# A nanobody against the helical surface of Huntingtin-interacting protein K

The binder, a 124-residue nanobody, covered a mostly helical surface of Huntingtin-interacting protein K, where a patch of leucine, valine and isoleucine side chains lay beside several acidic residues.

Target sequence: MSVIGDRRSREQKAKQEREKELAKVTIKKEDLELIMTEMEISRAAAERSLREHMGNVVEALITLTN

Starting nanobody: QVQLQESGGGLVQAGGSLRLSCAASGRTDDIFLMGWFRQAPGKEREFVAAVIWAKGITYYADSVKGRFTISRDNAKNTVFLQMNSLKPEDTAVYYCAGLFRSSSYSGRPYDLYWGKGTQVTVSS

Predicted structure:
């Protein structure tokens, strides 16, 4: 295992840990439906945005408007 | 165009209260959401509270739940933030934000507007 390979493995593990934490965020159905409808985006995109904002609908809406 | 004008900021001792107001002018029939964000020096802007205009549904940051109350006056196109039990950590510039439905010719479903901000300083 090279030194370069070790750094890349740590970066991949950090990314996987972030994705694991985001997957734990609870998504309320009404919040998801609000974002999908109002921003005219897919369910997957709305879910990702809500999880990235830790379930905060308003932060998701603001970011998606930018 | 929409303009958002904040008022009510100031200096207050810890444990005190302030009430912020934000009045919308312009395309006020198109309000979808109005709310408050804040930014302290050297920190990222953070969400405080918001209300979905038509339904009156409110959202709060965990750090302000139980202390801050957002409300609106539909007739005056104004959103309020009642801030009770203020702490030094609440010191920031408070910004009003609004999502307004875009005109049919804009190509976007919503336009985002920000006020210029009002300073809130909570001394110990």
């Amino acid at each position: 295992m090279s030194v370069i390979g070790d750094r890349r493995s740590r970066e991949q593990k950090a990314k996987q840990e972030r994705e694991k934490e985001l997957a734990k965020v609870t998504i309320k159905k009404e919040d998801l439906e609000l974002i999908m409808t109002e921003m005219e985006i897919s369910r997957a995109a709305a879910e990702r945005s809500l999880r990235e904002h830790m379930g905060n609908v308003v932060e998701a809406l603001i970011t998606l408007t930018n | 165009q929409v303009q958002l004008q904040e008022s009510g900021g100031g200096l207050v001792q810890a444990g005190g209260s302030l009430r912020l107001s934000c009045a919308a002018s312009g395309r006020t029939d198109d309000i979808f959401l109005m709310g408050w964000f804040r930014q302290a020096p050297g920190k990222e802007r953070e969400f405080v509270a918001a209300v979905i205009w038509a339904k009156g549904i409110t959202y709060y940051a965990d750090s302000v739940k139980g202390r801050f109350t957002i409300s609106r006056d539909n007739a005056k196109n104004t959103v309020f933030l009642q801030m009770n039990s203020l702490k030094p950590e609440d010191t920031a510039v408070y910004y009003c934000a609004g999502l307004f439905r875009s005109s049919s010719y804009s190509g976007r479903p919503y336009d985002l507007y920000w006020g210029k901000g009002t300073q809130v300083t909570v001394s110990s």

All structures here were modeled, so every binding effect is a prediction rather than a measurement. Residues are numbered sequentially along each chain, not by an antibody scheme.

At the start, target Val58 was surrounded by the binder's Leu33 (CDR1), Ala50 and Tyr59 (CDR2), and Phe37 and Phe47 (framework). Binder Phe32 lay against target Leu34, Glu38 and Leu61. In CDR3, Leu99 and Leu112 met target Ile62, while Tyr110 reached target Glu38 and Met39. Each mutant was made from, and compared with, the best design so far, called the parent sequence.

## The side chains around target Val58 and Ile62

For the first mutant, I52L with Y59D, predicted binding got worse. Binder Tyr59 had hydrogen-bonded to target Asp31 and rested on Val57 and Val58, while binder Ile52 only grazed target Leu34. The mutant could not be placed reliably. An aspartate near Asp31 may have brought repulsion, but the two substitutions were not separated.

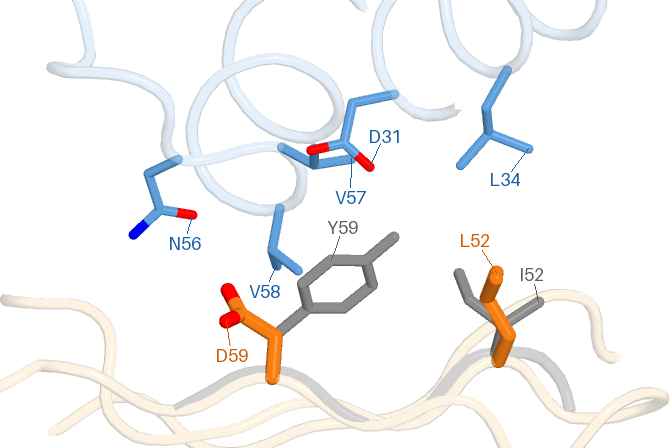
Y59D and I52L laid onto the parent's pose near target Asp31, Leu34, Val57 and Val58, with old side chains gray, new ones orange and target residues blue. Each close-up shows one of several predicted models, with close polar atoms joined by dashes; the text goes by what most predictions agree on, which may be fewer bonds.

L33Y was predicted to leave the binder holding the target less tightly. Leucine had sat against target Val58, and no dependable pose emerged with tyrosine. Its bulky ring and polar hydroxyl may have fitted poorly on this aliphatic patch.

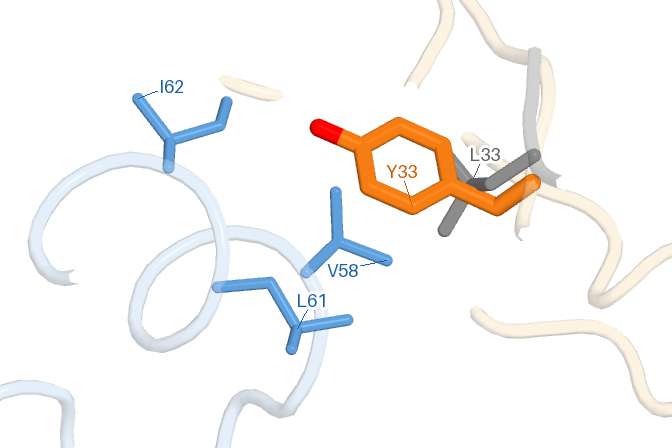
L33Y beside target Val58, Leu61 and Ile62.

When L33Q and L112Q were introduced together, modeled binding declined. The leucines had covered target Val58 and Ile62, respectively, and the mutant's placement was uncertain. Burying polar amides against hydrocarbon is generally costly, though either substitution could have been responsible.

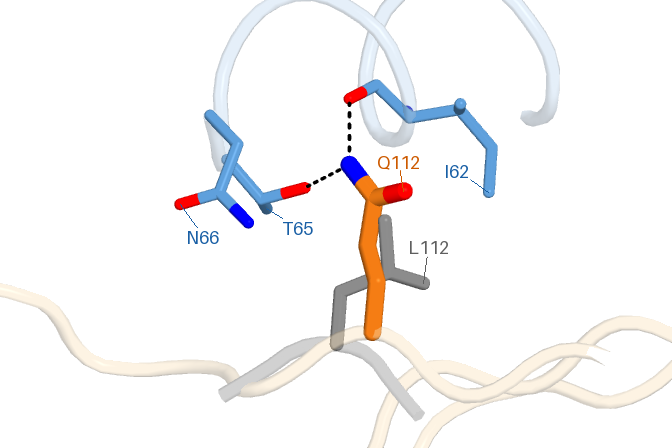
L112Q beside target Ile62, Thr65 and Asn66.

## CDR3 and CDR1, from target Glu38 to Thr65

With Y110H, predicted binding got better, and this mutant became the parent sequence. Tyrosine had hydrogen-bonded to target Glu38 and touched both Glu38 and Met39, whereas histidine in this model only lay against Glu38. Elsewhere, binder Ile52 gained packing with target Leu34, and binder Leu99 with target Leu61. The smaller ring may have let the nanobody settle closer to the hydrophobic patch.

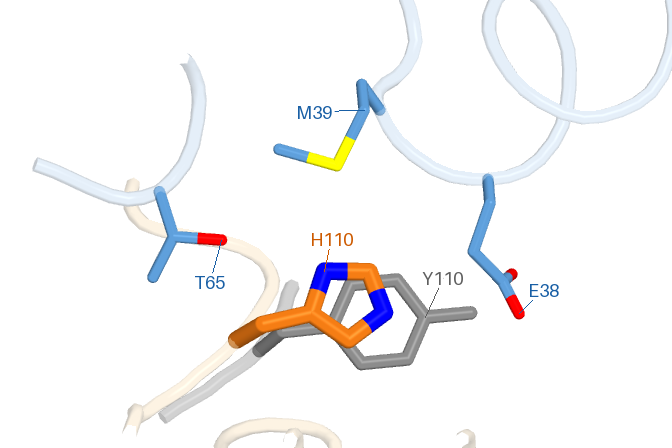
Y110H beside target Glu38, Met39 and Thr65.

By the models' estimate, L33S left the nanobody binding far less tightly. No trustworthy pose was found, but serine is short and polar, and probably could not replace leucine's cover of target Val58.

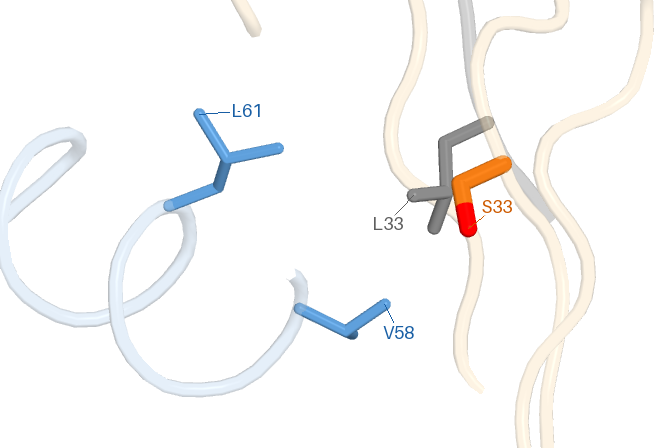
L33S beside target Val58 and Leu61.

When L99P and D111T entered the parent sequence, computed binding declined. Proline kept leucine's contact with target Thr65 but lost Leu61, and threonine made no consistent contact where aspartate had brushed Thr65. Binder Phe37 also left target Val58, although the binder gained a backbone hydrogen bond from Phe47 to target Glu59 and a contact from His110 to target Met39. Proline's short reach and constrained backbone were a plausible but untested cause.

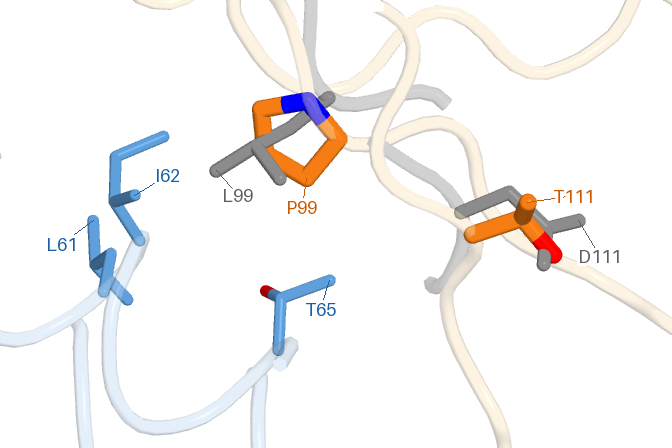
L99P and D111T beside target Leu61, Ile62 and Thr65.

As for L33M, predicted binding stayed about where it was, and leucine was retained. Methionine touched target Val58 and also reached Leu61. Binder Leu99 lost its own contact with that leucine, while binder His110 picked up target Met39. A flexible hydrophobic chain seemed to be tolerated, redistributing contacts without a net benefit.

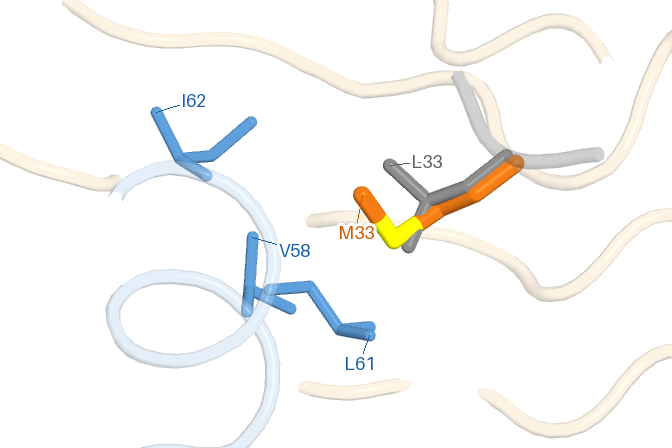
L33M beside target Val58, Leu61 and Ile62.

R101E with L112M was predicted to leave the binder less tightly attached. Binder Arg101 had formed a salt bridge with target Glu38, and glutamate put a like charge there instead. Methionine preserved leucine's contact with target Ile62, so the charge reversal was the likelier cause, although it was not tested alone.

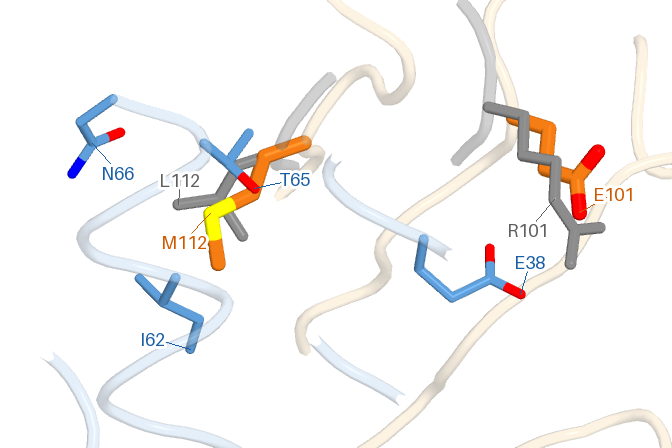
R101E and L112M beside target Glu38, Ile62, Thr65 and Asn66.

## The aromatic residues near target Asp31 and Leu34

Once F32Y was introduced, modeled binding declined. Phenylalanine had spanned target Leu34, Glu38 and Leu61, but tyrosine kept only Glu38. Binder Tyr59 also lost its hydrogen bond to target Asp31, and binder Leu99 its contact with target Leu61. The added hydroxyl may have drawn the ring away from the leucines and disturbed the wider fit.

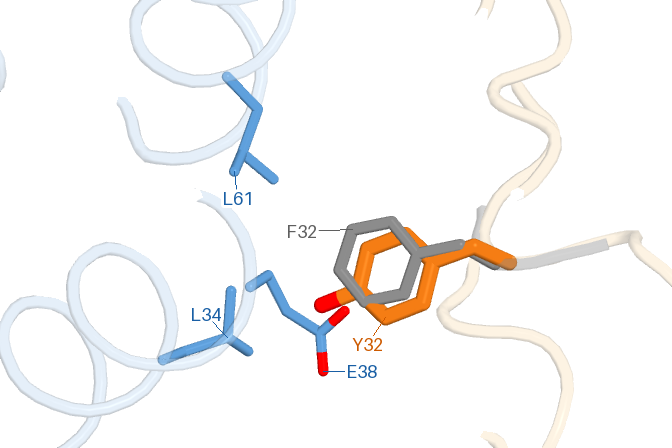
F32Y beside target Leu34, Glu38 and Leu61.

In the case of Y59I, predicted binding got worse. Isoleucine still met target Val58 but gave up Val57 and the hydrogen bond to Asp31. Binder Ile52 slipped off target Leu34, while binder Phe47 gained a backbone hydrogen bond to target Glu59. Tyrosine apparently suited this boundary by offering a ring to the valines and a hydroxyl to the acid.

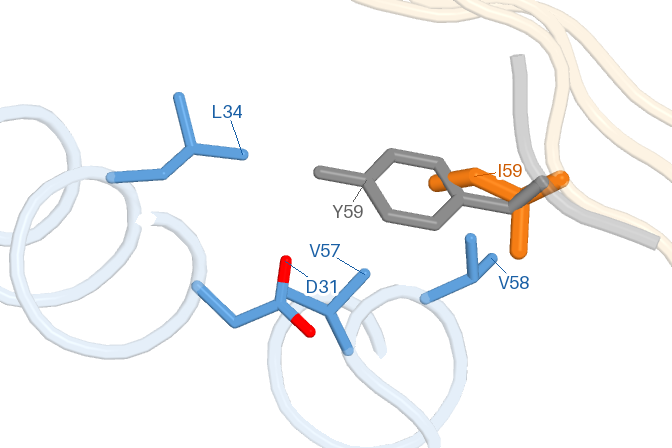
Y59I beside target Asp31, Leu34, Val57 and Val58.

## The target's C-terminal edge

R108L with D111N was expected to leave binding about as tight as before, and the pair was not carried forward. Binder Arg108 had only skimmed target Thr65 and Asn66, and leucine found no lasting contact. Asparagine brushed target Thr65 much as aspartate had. Such marginal contacts probably had little to gain or lose here.

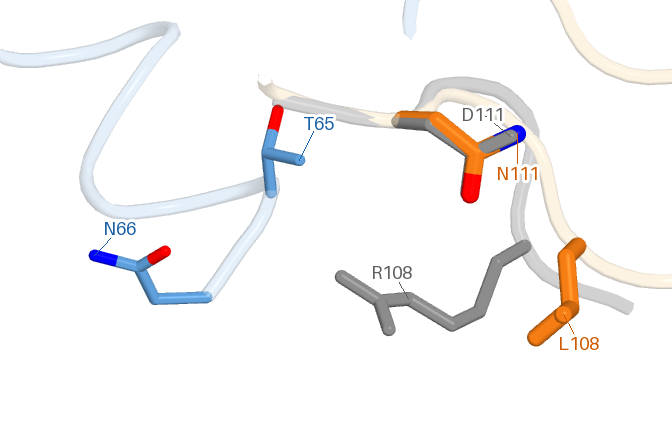
R108L and D111N beside target Thr65 and Asn66.

## The hydrophobic patch and its acidic rim

When F32L and I52S were put into the parent sequence, predicted binding declined sharply. Both original residues had pressed on target Leu34, with phenylalanine also covering Glu38 and Leu61. The mutant had no convincing pose. Shrinking both side chains may have uncovered that part of the target, but their shares of the loss were unknown.

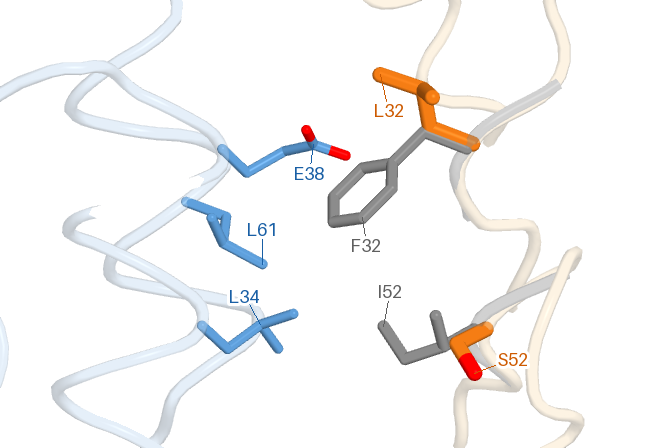
F32L and I52S laid onto the parent's pose near target Leu34, Glu38 and Leu61.

With L33I, computed binding got worse. Isoleucine still touched target Val58, but binder Phe37, Ile52 and Leu99 lost their contacts with target Val58, Leu34 and Leu61, respectively. Since the two side chains are isomers, branching nearer the backbone may have been enough to upset the surrounding packing.

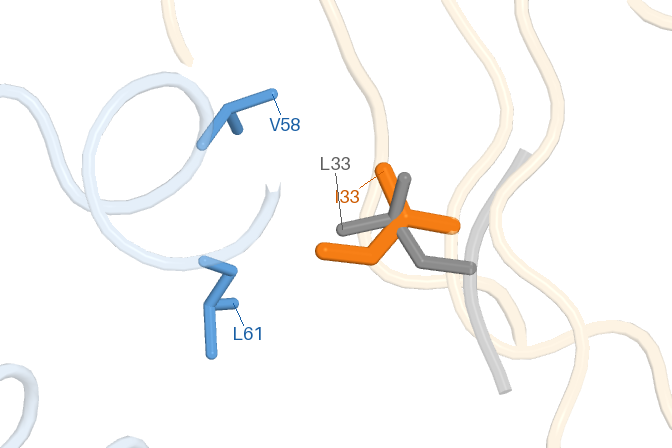
L33I beside target Val58 and Leu61.

L99I with D111S was predicted to leave the nanobody binding more tightly, and both substitutions joined Y110H in the parent sequence. Isoleucine kept leucine's contacts with target Leu61 and Thr65 and added Ile62. Serine, like aspartate, only grazed target Thr65. Fuller hydrophobic packing was a reasonable explanation, but neither substitution could be credited alone.

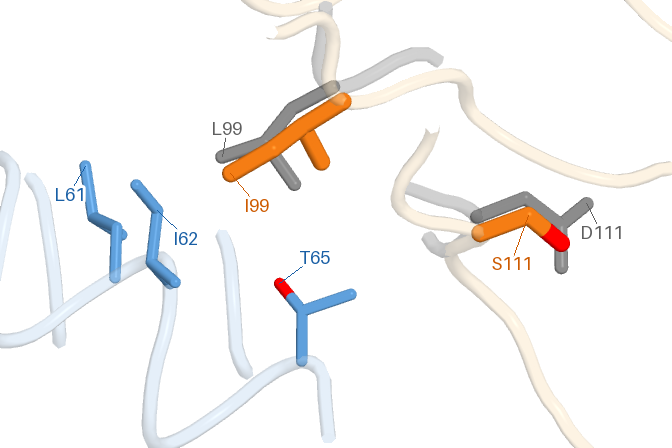
L99I and D111S beside target Leu61, Ile62 and Thr65.

When the reversion H110Y was introduced into this new parent sequence, modeled binding declined steeply. Histidine here hydrogen-bonded to target Glu38 and lay against Glu38 and Met39, and tyrosine did the same. The only visible loss was the packing of binder Arg101 against target Glu38. The result supported histidine again, though the contacts hardly explained its size.

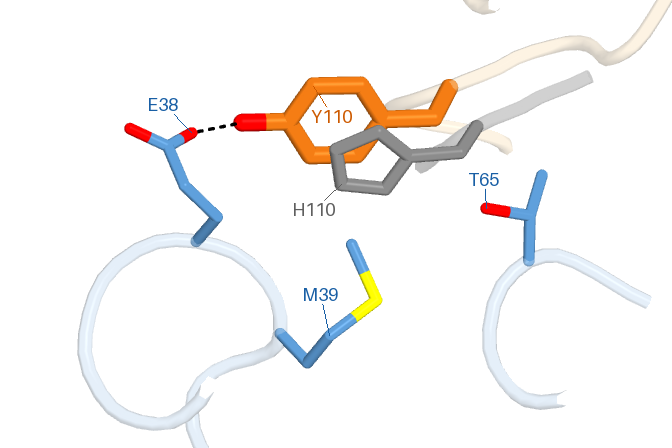
H110Y beside target Glu38, Met39 and Thr65.

For L33F, predicted binding got worse. Phenylalanine reached target Leu61 and Ile62 as well as Val58, leucine's sole partner, so lost contacts did not explain the result. The rigid ring may have crowded a site better shaped for leucine or methionine.

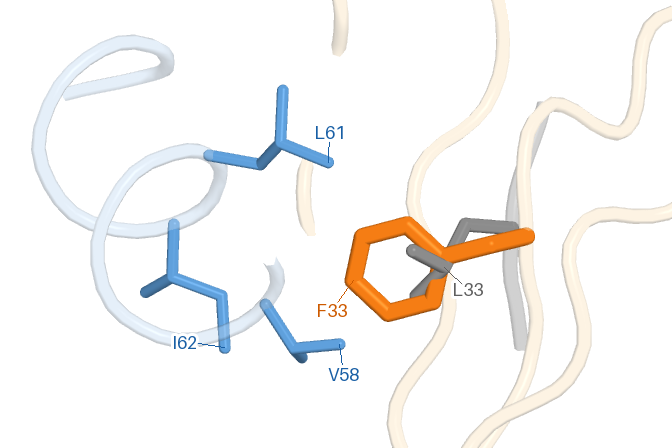
L33F beside target Val58, Leu61 and Ile62.

## The interface as a whole

The best design carried L99I, Y110H and D111S. It was predicted to bind far better than the starting nanobody, with moderate confidence in the modeled interface.

Final nanobody: QVQLQESGGGLVQAGGSLRLSCAASGRTDDIFLMGWFRQAPGKEREFVAAVIWAKGITYYADSVKGRFTISRDNAKNTVFLQMNSLKPEDTAVYYCAGIFRSSSYSGRPHSLYWGKGTQVTVSS

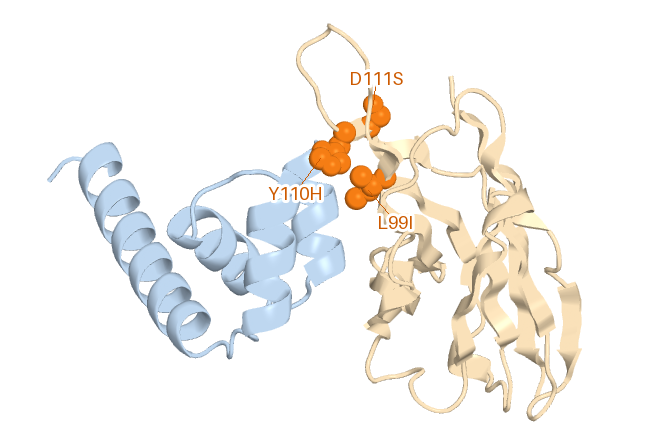
The final complex, with the target pale blue, the binder pale orange and the side chains from L99I, Y110H and D111S as orange spheres.

The predictions favored a closely fitted hydrophobic cover over target Val58, Leu61 and Ile62. At binder position 33 this meant leucine or methionine, since polar, aromatic and beta-branched replacements all fared worse. Binder Ile99, favored together with Ser111, extended the cover, and binder Phe32 and Ile52 carried it to target Leu34. Binder Phe37, Phe47 and Ala50 also lined the patch but were never varied, and Leu112 was changed only in pairs.

At the acidic rim, the models favored binder Tyr59 as a hydrogen-bond partner for target Asp31, and binder His110 and the positively charged Arg101 beside target Glu38. They argued against tyrosine at binder positions 32 and 110 and isoleucine at 59. Less directly, the paired substitutions argued against acids at binder positions 59 and 101, proline at 99, and shrinking 32 and 52 together.